# Heavy-chain and light-chain mutations against a Cox6B-like protein: worked questions

The target is cytochrome c oxidase subunit 6B-like protein new16, from Microascales; the sequence shown may be one domain of it. The binder is an antibody Fv, a heavy-chain variable domain paired with a light-chain one.

Structures and outcomes alike are computed, not measured: every effect below rests on how a structure prediction model scores the interface. Whether any of these designs really binds is unknown.

Target sequence: MGLFGSSKEETRREAVRSGSAVPTRSERLLCWAARDAYFACLDANNIVNAHAEAAAAAAKCPAESKEFERDCARQWVKYFKDWRVADDARRKRIEKLEKEGAEPINLAVRPVN

Starting design: VH: EVQLVQSGPELKKPGASVKVSCKASGYNFELYLHNWVRQAPGQGLEWMGWIMVFFGETTYADDFKGRFVFSLDTSVSTAYLQISSLKAEDTAVYYCERDDFNNNWGQGTLVTVSS VL: DIQVTQSPSSLSASVGDRVTITCITSTDIDDALNWYQQKPGKVPKLLISGASLLLPGVPSRFSGSGSGTDFTLTISSLQPEDVATYYCLQDKSWSWTFGQGTKVEIK

Co-folded model of the target and the binder:
């Protein structure tokens, strides 16, 4: 129910997690560190999509997942997990184009009027 | 290697507009928050606001609400600062900075507003 | 907006001296205070976050202390390369505020 610490500390943590408060620099730096530790653990266990492989992510990276969800806004946690999937898909598309002889440049998109 | 490279100096007349760019490389641009900071000649630092690339959300300091607009283009990993209706007091060096422990600043862009 | 008052506006000290710079905020900001260094002709550099957390690569002669409304940056033994203007920045609220700066010079 309650924490053994101050209810004001838990109120602040929940305000940051819910997005009703913007995290301070120190709070953001904890979030970045927790995200990076979680990503490193997922990489070590060959997990790209933490949503689709939720059971494996929870089993292999329990401490990292707990700290990531503790220290970051919930919308940020979701975004960073989704970003892994999008980034992996983008890298795989580039690799496929390079194997088919394409140059790794912005050939597909030209900013023309 | 993490780099932020800003566009070159600008000389403008009052009433014109300017768009300063800040191109990021060596990191995943979409995972970071970026600050804009102003320094008029011989003056102190002014925090202008930040943009969170991962949501496109912005916050502006009170003195910078209105004529100052932050934007981004994730396809080229670039943040932008646009200033409209330029005034002489907008003459300053404008910095972009990545929010982290590693002190990643752009080199600054001097914008000069003169008749 | 939360007001931040920095003092002194400038100081001159000898190599080896202990240097103290203060920031006072208009409201309680807990520990949401950062310290920056800007050497002449250079871009600013974050030294300290959260009032007292020293960033990687920053010399250990730099330290920060305080909470609430009163904050201090200390250089335990001033070195020639510490000639710079120092700024504090509060980031407790949605709108952040720099102090006006303290210029540090060597006698």
């Amino acid at each position: 129910m309650g924490l053994f610490g101050s209810s004001k500390e838990e109120t602040r943590r929940e305000a940051v997690r819910s997005g009703s408060a913007v995290p301070t620099r120190s709070e953001r730096l904890l979030c970045w560190a927790a995200r990076d530790a979680y990503f490193a653990c997922l990489d070590a266990n060959n997990i790209v999509n933490a949503h689709a492989e939720a059971a494996a992510a929870a089993a292999k990276c329990p401490a990292e997942s707990k700290e990531f969800e503790r220290d970051c806004a919930r919308q940020w946690v979701k975004y960073f997990k989704d970003w892994r999937v999008a980034d992996d898909a983008r890298r795989k598309r580039i690799e496929k184009l390079e194997k088919e002889g394409a140059e790794p440049i912005n050939l597909a998109v030209r900013p023309v009027n | 290697e993490v780099q932020l490279v800003q566009s070159g100096p600008e000389l403008k007349k009052p009433g014109a507009s300017v768009k300063v760019s800040c191109k990021a490389s060596g990191y995943n641009f979409e995972l970071y928050l970026h600050n804009w900071v102003r320094q008029a000649p011989g003056q102190g630092l002014e925090w202008m606001g930040w943009i969170m690339v991962f949501f496109g959300e912005t916050t502006y300091a009170d003195d910078f609400k209105g004529r100052f607009v932050f934007s981004l283009d994730t396809s080229v990993s670039t943040a932008y600062l646009q200033i409209s209706s330029l005034k002489a007091e907008d003459t300053a060096v404008y910095y972009c900075e990545r929010d982290d422990f590693n002190n990643n600043w752009g080199q600054g862009t001097l914008v000069t507003v003169s008749s | 907006d939360i007001q931040v008052t920095q003092s002194p506006s400038s100081l001159s000290a000898s190599v080896g001296d202990r240097v103290t710079i203060t920031c006072i905020t208009s409201t309680d900001i807990d520990d949401a205070l950062n310290w920056y260094q800007q050497k002449p002709g250079k871009v600013p550099k974050l030294l300290i976050s959260g009032a007292s957390l020293l960033l990687p690569g920053v010399p250990s002669r730099f330290s920060g202390s305080g909470s609430g409304t009163d904050f201090t940056l200390t250089i335990s033994s001033l070195q020639p390369e510490d000639v710079a203007t120092y700024y504090c920045l509060q980031d407790k609220s949605w709108s952040w505020t720099f102090g006006q700066g303290t210029k540090v010079e060597i006698k």

Residues are numbered sequentially along each chain, not by an antibody scheme.

The site combines a loop, target Gly19 to Thr24, with helical residues from Arg25 to Phe39 and Gln75 to Arg90. It is rich in aromatics (Trp32, Trp76, Tyr79, Phe80, Trp83) and in arginines (Arg25, Arg28, Arg35). In the starting model, heavy-chain CDR-H1 and CDR-H2 cover the aromatics, CDR-H3 reaches Arg25 and Arg28, and the light chain surrounds Arg25 and the loop.

Each mutant is compared with the reference, the best design so far. A mutant predicted to be better becomes the new reference; otherwise its mutations are dropped.

## Mutant 1: heavy-chain Phe54Tyr and Asp100Arg, light-chain Asn34Lys

Is the Phe54Tyr, Asp100Arg, Asn34Lys variant predicted to bind the target more strongly?

Result: No, it is predicted to bind much more weakly, and the reference stays. In CDR-H2, Phe54 lies against target Trp32, Trp76, Tyr79 and Phe80; Tyr54 keeps only Tyr79. In CDR-H3, Arg100 gains a backbone hydrogen bond to Arg25. In CDR-L1, Asn34 rests on Arg25, whereas Lys34 brings a second positive charge there. Repulsion around Arg25 may contribute, but the binding pose also changes and the three effects cannot be separated.

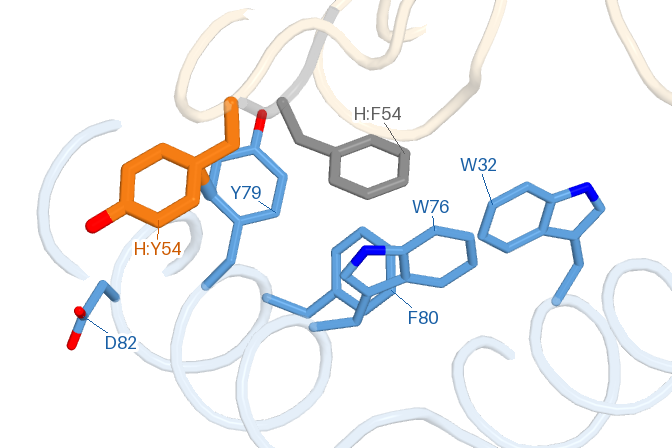
Heavy-chain Phe54Tyr beside target Trp32, Trp76, Tyr79 and Phe80, with the old side chain gray, the new one orange and target residues blue. These views use one predicted model apiece and draw its polar contacts as dashes; the description keeps to bonds found in a majority of the models.

## Mutant 2: heavy-chain Asn28Arg, Leu31Asn and Asp100Met

Statement: Asn28Arg, Leu31Asn and Asp100Met together would impair predicted recognition of the target. True?

Result: True, predicted recognition is impaired, and by a large margin. Both CDR-H1 changes cost contacts. Asn28 touches target Trp83, while Arg28 sits near the equally positive Arg91. Asn31 keeps the backbone hydrogen bond to Arg35 but loses Phe39 and Phe80, plausibly because a polar side chain suits that greasy surface poorly. In CDR-H3, Met100 gains contact with Trp32. Neighboring Glu30 loses its hydrogen bond to Trp83. No single mutation can be blamed.

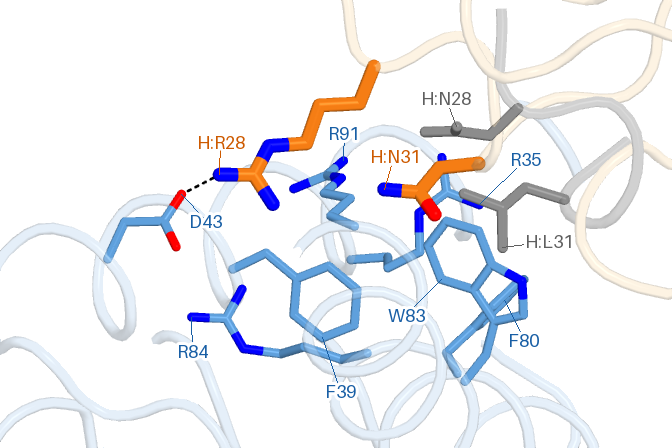
Heavy-chain Leu31Asn and Asn28Arg near target Arg35, Phe39, Phe80, Trp83 and Arg91.

## Mutant 3: heavy-chain Leu33Lys

Does the Leu33Lys substitution tend to improve or spoil predicted binding to the target?

Result: It tends to spoil it, severely. Leu33, in CDR-H1, makes only slight contact with target Arg28 and Trp32. With Lys33 the model no longer places the binder reliably, so there are no new contacts to read. Only one residue changes, so the predicted loss belongs to it; a likely reason is a positive charge introduced close to Arg28.

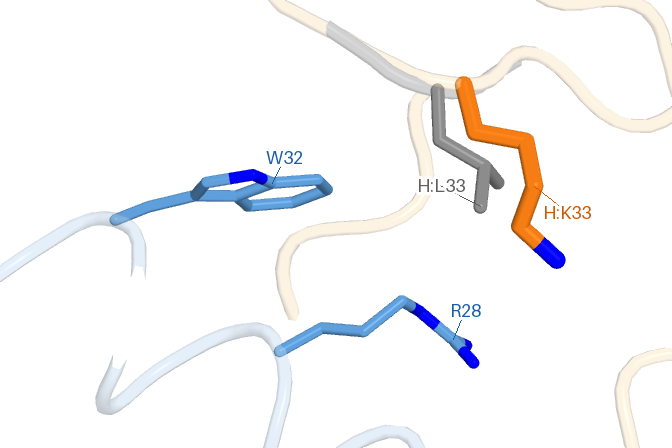
Heavy-chain Leu33Lys near target Arg28 and Trp32.

## Mutant 4: heavy-chain Leu31Val and Leu33Ile, light-chain Ser49Glu

What do Leu31Val, Leu33Ile and Ser49Glu do to the binder's predicted affinity for the target?

Result: They lower it, and the reference stands. In CDR-H1, Val31 keeps most of Leu31's contacts but loses target Phe39, and Ile33 now rests on Trp32. In the light-chain framework, Ser49 touches Arg25, while Glu49 hydrogen-bonds to Ser26 instead. The pose shifts, and light-chain Leu46, Asp91 and Trp96 lose contacts with Arg25 or Arg28. Those losses may explain the drop, though not which mutation causes it.

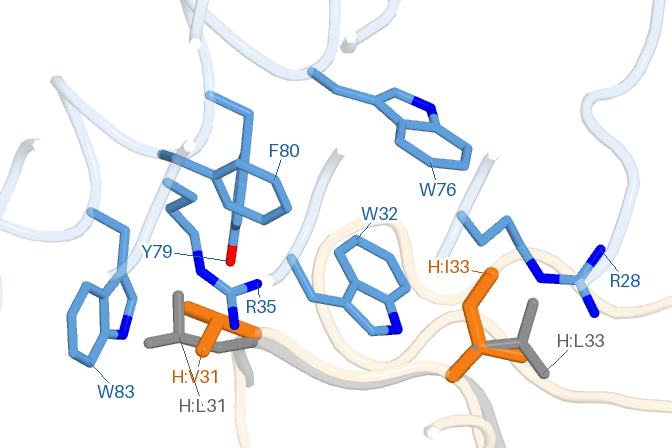
Heavy-chain Leu31Val and Leu33Ile near target Trp32, Arg35, Phe80 and Trp83.

## Mutant 5: heavy-chain Tyr32Arg

Is the Tyr32Arg variant predicted to bind the target more strongly?

Result: No, it is predicted to bind more weakly. Tyr32, in CDR-H1, only grazes target Arg35. Arg32 forms a salt bridge with Asp36 but also sets its positive charge near that of Arg35. The repulsion probably outweighs the new attraction.

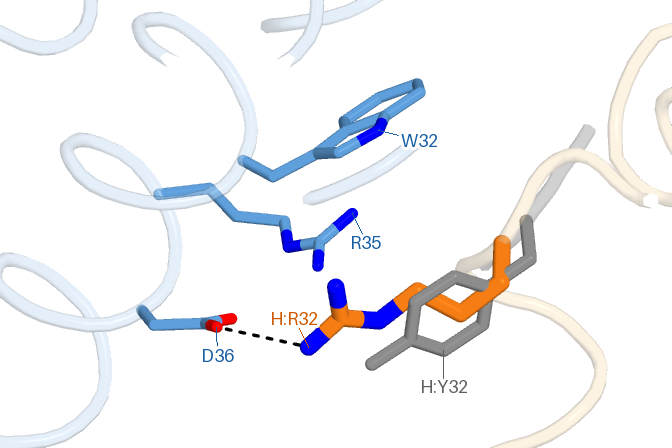
Heavy-chain Tyr32Arg near target Trp32, Arg35 and Asp36.

## Mutant 6: heavy-chain Leu31Phe and Phe55Tyr, light-chain Gly50Ile

Statement: Leu31Phe, Phe55Tyr and Gly50Ile together would impair predicted recognition of the target. True?

Result: True, predicted recognition is greatly impaired. Yet Phe31 in CDR-H1 keeps every contact of Leu31. In CDR-H2, Tyr55 gains a hydrogen bond to target Gln75 and loses Tyr79. In CDR-L2, Ile50 lies against Ser26 but gives up Gly50's backbone hydrogen bond to it. The pose shifts, and light-chain Leu46 leaves Arg25. These modest changes do not account for so large a drop.

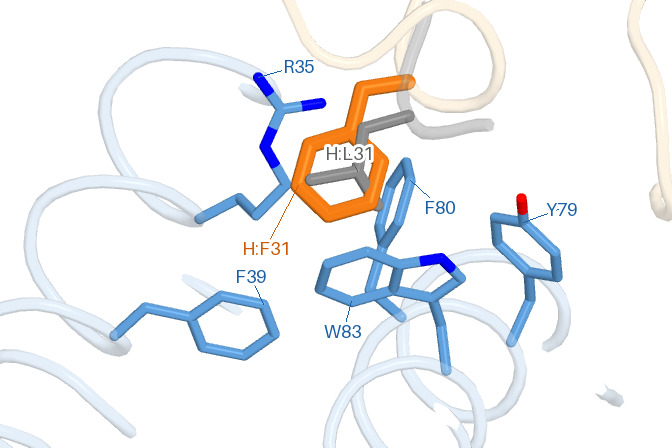
Heavy-chain Leu31Phe near target Arg35, Phe39, Phe80 and Trp83.

## Mutant 7: heavy-chain Leu33Lys and Phe54Met, light-chain Asn34Glu

Do Leu33Lys, Phe54Met and Asn34Glu tend to improve or spoil predicted binding to the target?

Result: They tend to spoil it, again by a large margin. The model finds no dependable placement, so the fates of Phe54's aromatic contacts and Asn34's contact with target Arg25 cannot be read. Lys33 is predicted to be very damaging alone, which may be sufficient here; the other two mutations remain unjudged.

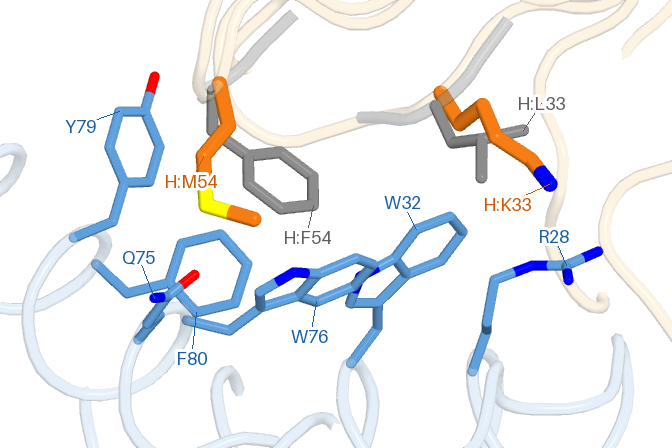
Heavy-chain Phe54Met and Leu33Lys near target Arg28, Trp32, Trp76, Tyr79 and Phe80.

## Mutant 8: heavy-chain Phe54Ile, light-chain Gly50Leu and Trp94Met

What do Phe54Ile, Gly50Leu and Trp94Met do to the binder's predicted affinity for the target?

Result: They lower it sharply. In CDR-H2, Ile54 loses target Trp32, Trp76 and Tyr79, keeping Phe80 and adding Trp83. In CDR-L2, Leu50 touches Ser26 but loses the backbone hydrogen bond. In CDR-L3, Met94 still covers Val22. Losing an aromatic ring amid aromatic neighbors is a plausible part of the cause, though the pose shifts and the mutations come together.

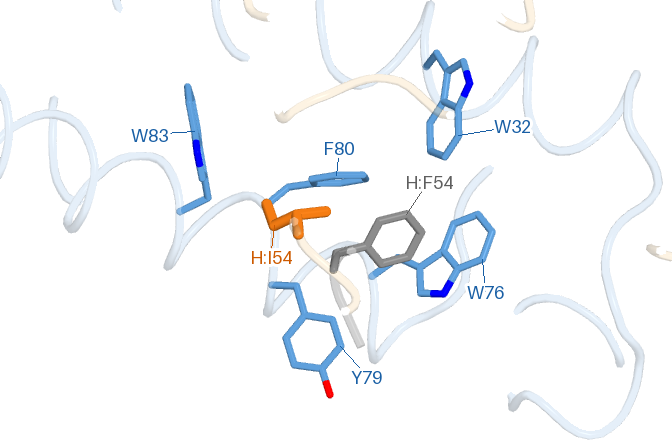
Heavy-chain Phe54Ile near target Trp32, Trp76, Tyr79, Phe80 and Trp83.

## Mutant 9: heavy-chain Asp99Gly

Is the Asp99Gly variant predicted to bind the target more strongly?

Result: No, it is predicted to bind much more weakly. Asp99, in CDR-H3, forms salt bridges with target Arg25 and Arg28 and hydrogen bonds with Trp32. Gly99 has no side chain to offer, and the model loses its confidence in the placement. The missing negative charge is the likely reason.

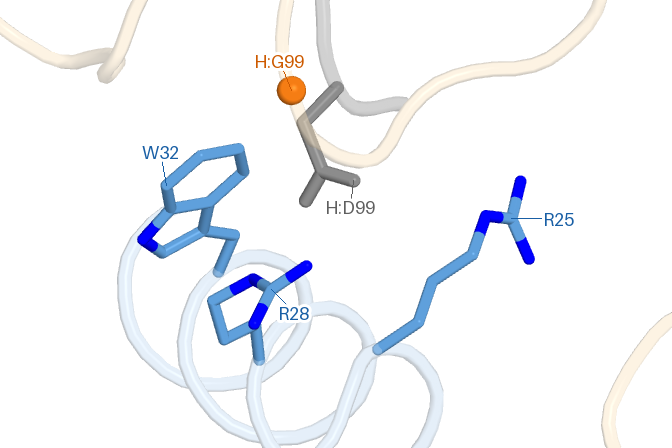
Heavy-chain Asp99Gly near target Arg25, Arg28 and Trp32.

## Mutant 10: heavy-chain Phe55Trp

Statement: Phe55Trp would impair predicted recognition of the target. True?

Result: Not true; predicted recognition stays about the same, so the reference is kept. Phe55, in CDR-H2, touches target Gln75, Trp76 and Tyr79. Trp55 retains only Tyr79, and neighboring Phe54 loses Phe80. The contacts alone would suggest a loss, so they do not explain the parity.

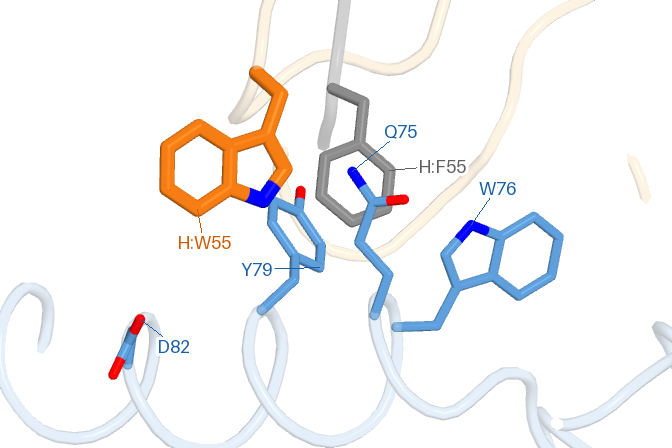
Heavy-chain Phe55Trp near target Gln75, Trp76 and Tyr79.

## Mutant 11: heavy-chain Asp99Lys

Does the Asp99Lys substitution tend to improve or spoil predicted binding to the target?

Result: It tends to spoil it, very strongly. The reference uses Asp99 to pair with target Arg25 and Arg28. Lys99 reverses the charge, and no trustworthy pose results. Repulsion from the two arginines is the likely reason.

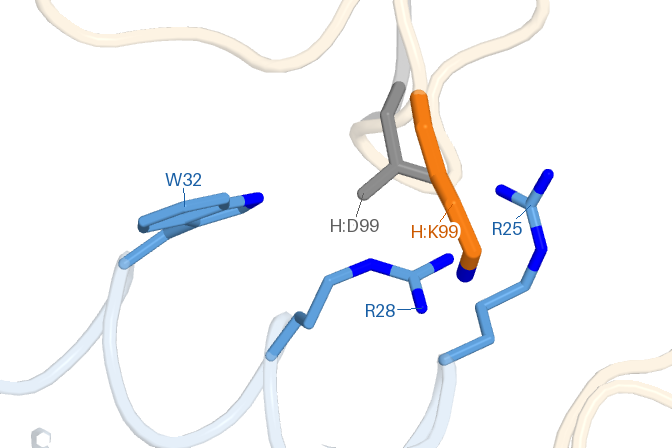
Heavy-chain Asp99Lys, laid onto the earlier design's pose, near target Arg25, Arg28 and Trp32.

## Mutant 12: heavy-chain Glu30Gly, light-chain Asn34Arg

What do Glu30Gly and Asn34Arg do to the binder's predicted affinity for the target?

Result: They lower it greatly. In CDR-H1, Glu30 hydrogen-bonds to target Trp83, lies against it, and makes a backbone hydrogen bond to Tyr79. In CDR-L1, Asn34 touches Arg25. The mutant has no reliable pose. Gly30 removes a side chain that holds Trp83, and Arg34 adds positive charge near Arg25; either could be responsible.

## Mutant 13: heavy-chain Glu30Ile and Phe55Trp, light-chain Asp91Gln

Is the Glu30Ile, Phe55Trp, Asp91Gln variant predicted to bind the target more strongly?

Result: No, it is predicted to bind much more weakly, without a dependable pose. Trp55 is neutral by itself, so suspicion falls on the other two. Ile30 cannot replace Glu30's side-chain hydrogen bond to target Trp83. In CDR-L3, Gln91 removes the negative charge of Asp91, which touches Thr24 and Arg25 and hydrogen-bonds to Arg25's backbone. Their shares are unresolved.

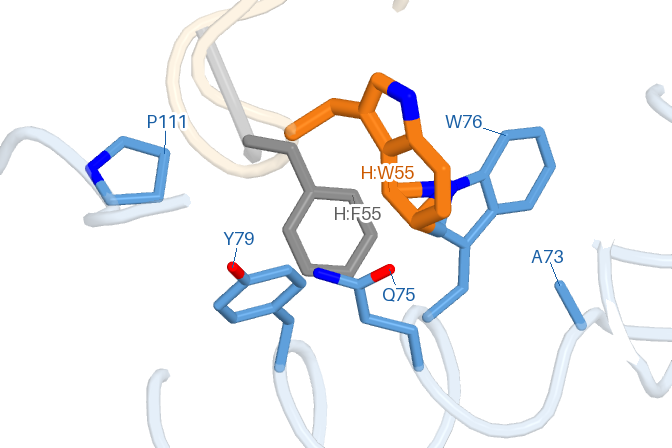
Heavy-chain Phe55Trp near target Gln75, Trp76 and Tyr79.

## Mutant 14: heavy-chain Tyr32Leu

Statement: Tyr32Leu would impair predicted recognition of the target. True?

Result: True, predicted recognition is impaired. In CDR-H1, Leu32 gains contact with target Trp32, where Tyr32 only skims Arg35. But the pose shifts, and light-chain Tyr36 loses its hydrogen bond to Arg25. That distant loss may outweigh the local gain.

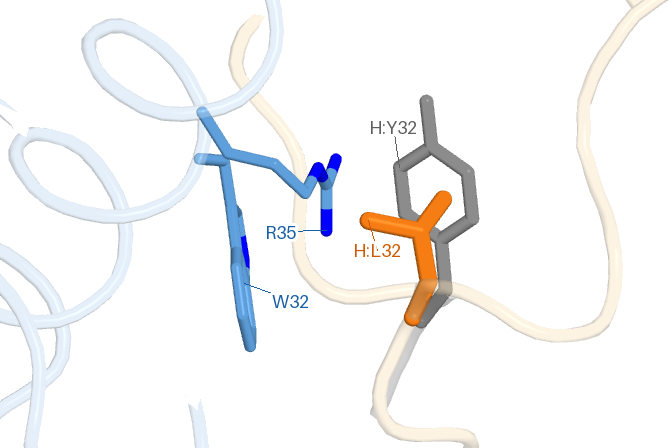
Heavy-chain Tyr32Leu near target Trp32 and Arg35.

## Mutant 15: heavy-chain Phe55Ile, light-chain Leu55Met and Lys92Arg

Do Phe55Ile, Leu55Met and Lys92Arg tend to improve or spoil predicted binding to the target?

Result: They tend to improve it, and this mutant becomes the new reference, carrying all three mutations. In CDR-H2, Ile55 retains target Tyr79 but not Gln75 or Trp76. In CDR-L2, position 55 has no steady contact before or after. In CDR-L3, Arg92 comes near the like-charged Arg12. Heavy-chain Asp99 also gains contact with Arg28. The contacts do not clearly explain the gain or assign it.

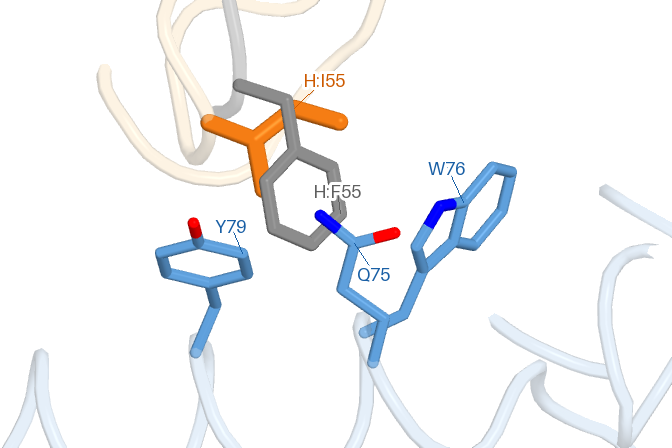
Heavy-chain Phe55Ile near target Gln75, Trp76 and Tyr79.

## Mutant 16: heavy-chain Leu33Ile and Asp100Ala

What do Leu33Ile and Asp100Ala do to the binder's predicted affinity for the target?

Result: They raise it, and both mutations join the reference. In CDR-H1, Ile33 rests on target Trp32, which Leu33 scarcely meets. In CDR-H3, Ala100 keeps the backbone hydrogen bond to Arg25. Phe101 and light-chain Ser49 gain hydrogen bonds to Arg25, while Glu97 and light-chain Tyr36 lose their links to it and Asp99 loses a hydrogen bond to Trp32. Added nonpolar contact with Trp32 may help, but the pair is not separated.

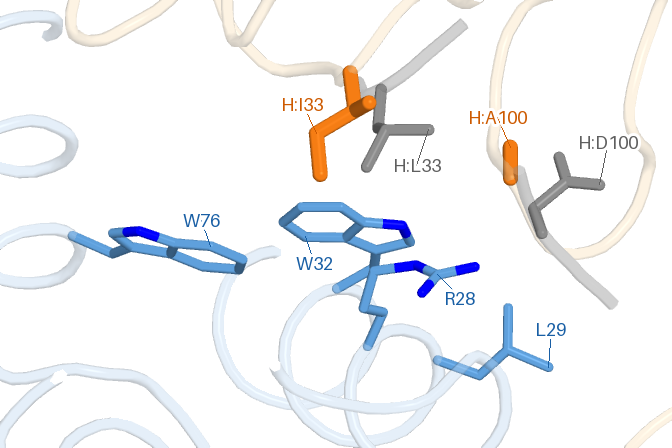
Heavy-chain Asp100Ala and Leu33Ile near target Arg28, Leu29 and Trp32.

## Mutant 17: heavy-chain Phe101Pro

Is the Phe101Pro variant predicted to bind the target more strongly?

Result: Yes, it is predicted to bind more strongly, and it becomes the reference. In CDR-H3, Pro101 keeps the backbone hydrogen bond to target Arg25 and moves its side-chain contact from Leu29 to Trp32. Tyr32 now also meets Trp32 and hydrogen-bonds to Arg35. In exchange, Asp99 gives up its salt bridge with Arg25 for a backbone hydrogen bond, and Ala100 and light-chain Asn34 lose contacts with Arg25. Fuller coverage of Trp32 is the likely benefit.

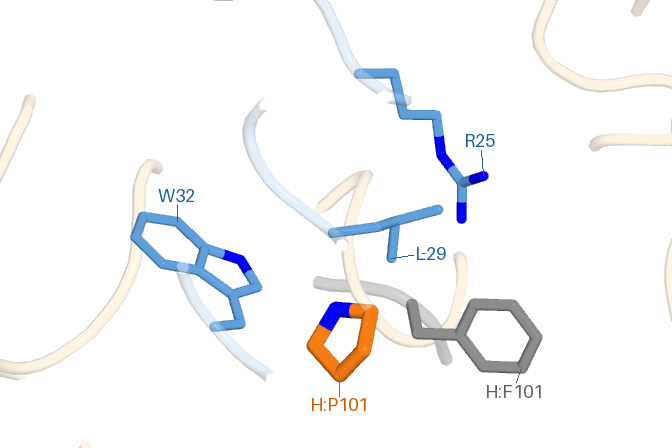
Heavy-chain Phe101Pro near target Arg25, Leu29 and Trp32.

## Mutant 18: heavy-chain Phe54Val, light-chain Ala32Leu

Statement: Phe54Val and Ala32Leu together would impair predicted recognition of the target. True?

Result: True, predicted recognition is impaired, and the reference stays. In CDR-H2, Val54 loses target Trp32 and Trp76, keeps Phe80 and gains Trp83. In CDR-L1, Leu32 still touches Thr24, as Ala32 does. The pose shifts, Tyr32 loses its hydrogen bond to Arg35, and Asp99 regains a salt bridge with Arg25. The smaller, non-aromatic Val54 plausibly covers the tryptophans less well, though Leu32 is not excluded.

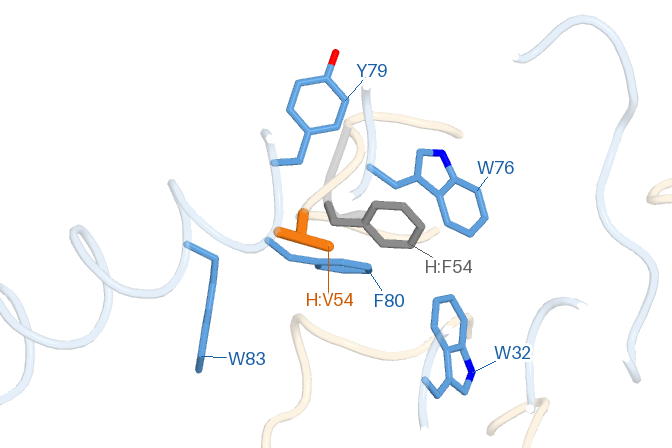
Heavy-chain Phe54Val near target Trp32, Trp76, Phe80 and Trp83.

## The overall best design

The best design is mutant 17. It carries heavy-chain Leu33Ile, Phe55Ile, Asp100Ala and Phe101Pro with light-chain Leu55Met and Lys92Arg, and is predicted to bind far better than the starting design.

Final design: VH: EVQLVQSGPELKKPGASVKVSCKASGYNFELYIHNWVRQAPGQGLEWMGWIMVFIGETTYADDFKGRFVFSLDTSVSTAYLQISSLKAEDTAVYYCERDAPNNNWGQGTLVTVSS VL: DIQVTQSPSSLSASVGDRVTITCITSTDIDDALNWYQQKPGKVPKLLISGASLLMPGVPSRFSGSGSGTDFTLTISSLQPEDVATYYCLQDRSWSWTFGQGTKVEIK

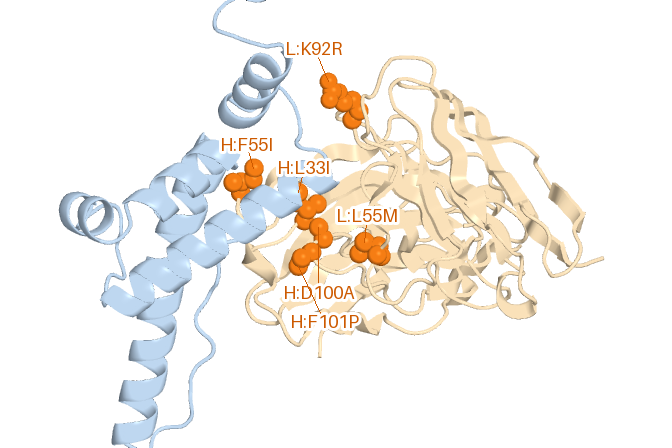
The whole final complex, with the target pale blue, the binder pale orange and the side chains that differ from the start shown as orange spheres.

## What this target wants from a binder

The predictions favor a heavy chain that covers the target's aromatic surface and keeps a negative charge facing its arginines. Asp99 is the clearest case: both Gly and Lys, each tested alone, are predicted to be very damaging. In the best model it pairs with Arg28.

Position 54 appears to want Phe, which lies among Trp32, Trp76 and Phe80. Tyr, Met, Ile and Val all appear in weaker mutants, though always with other mutations. Position 55 is more tolerant: Trp alone is neutral, and Ile belongs to an improved combination.

In CDR-H1, Tyr32 is favored over Arg and Leu, each tested alone. Position 33 rejects Lys; Ile is favored with Asp100Ala, though it also occurs in a weaker combination. Glu30 and Leu31 seem worth keeping, for their contacts with Trp83 and with the Arg35 to Trp83 surface, but their replacements were never isolated. In CDR-H3, Pro101 is favored on its own evidence, beside a small Ala100 whose separate effect is unknown.

On the light chain, Asp91 offers negative charge near Arg25 and Arg28, and Trp94 covers Val22; keeping both is reasonable, not proven. Gly50 is also best left alone on present evidence, since Ile and Leu there appear only in weaker combinations.

Above all, the predictions advise against new positive charge facing Arg25, Arg28 or Arg35. Light-chain Arg92, near Arg12, is tolerated within an improved combination, so the caution concerns that central cluster and not every arginine on the target.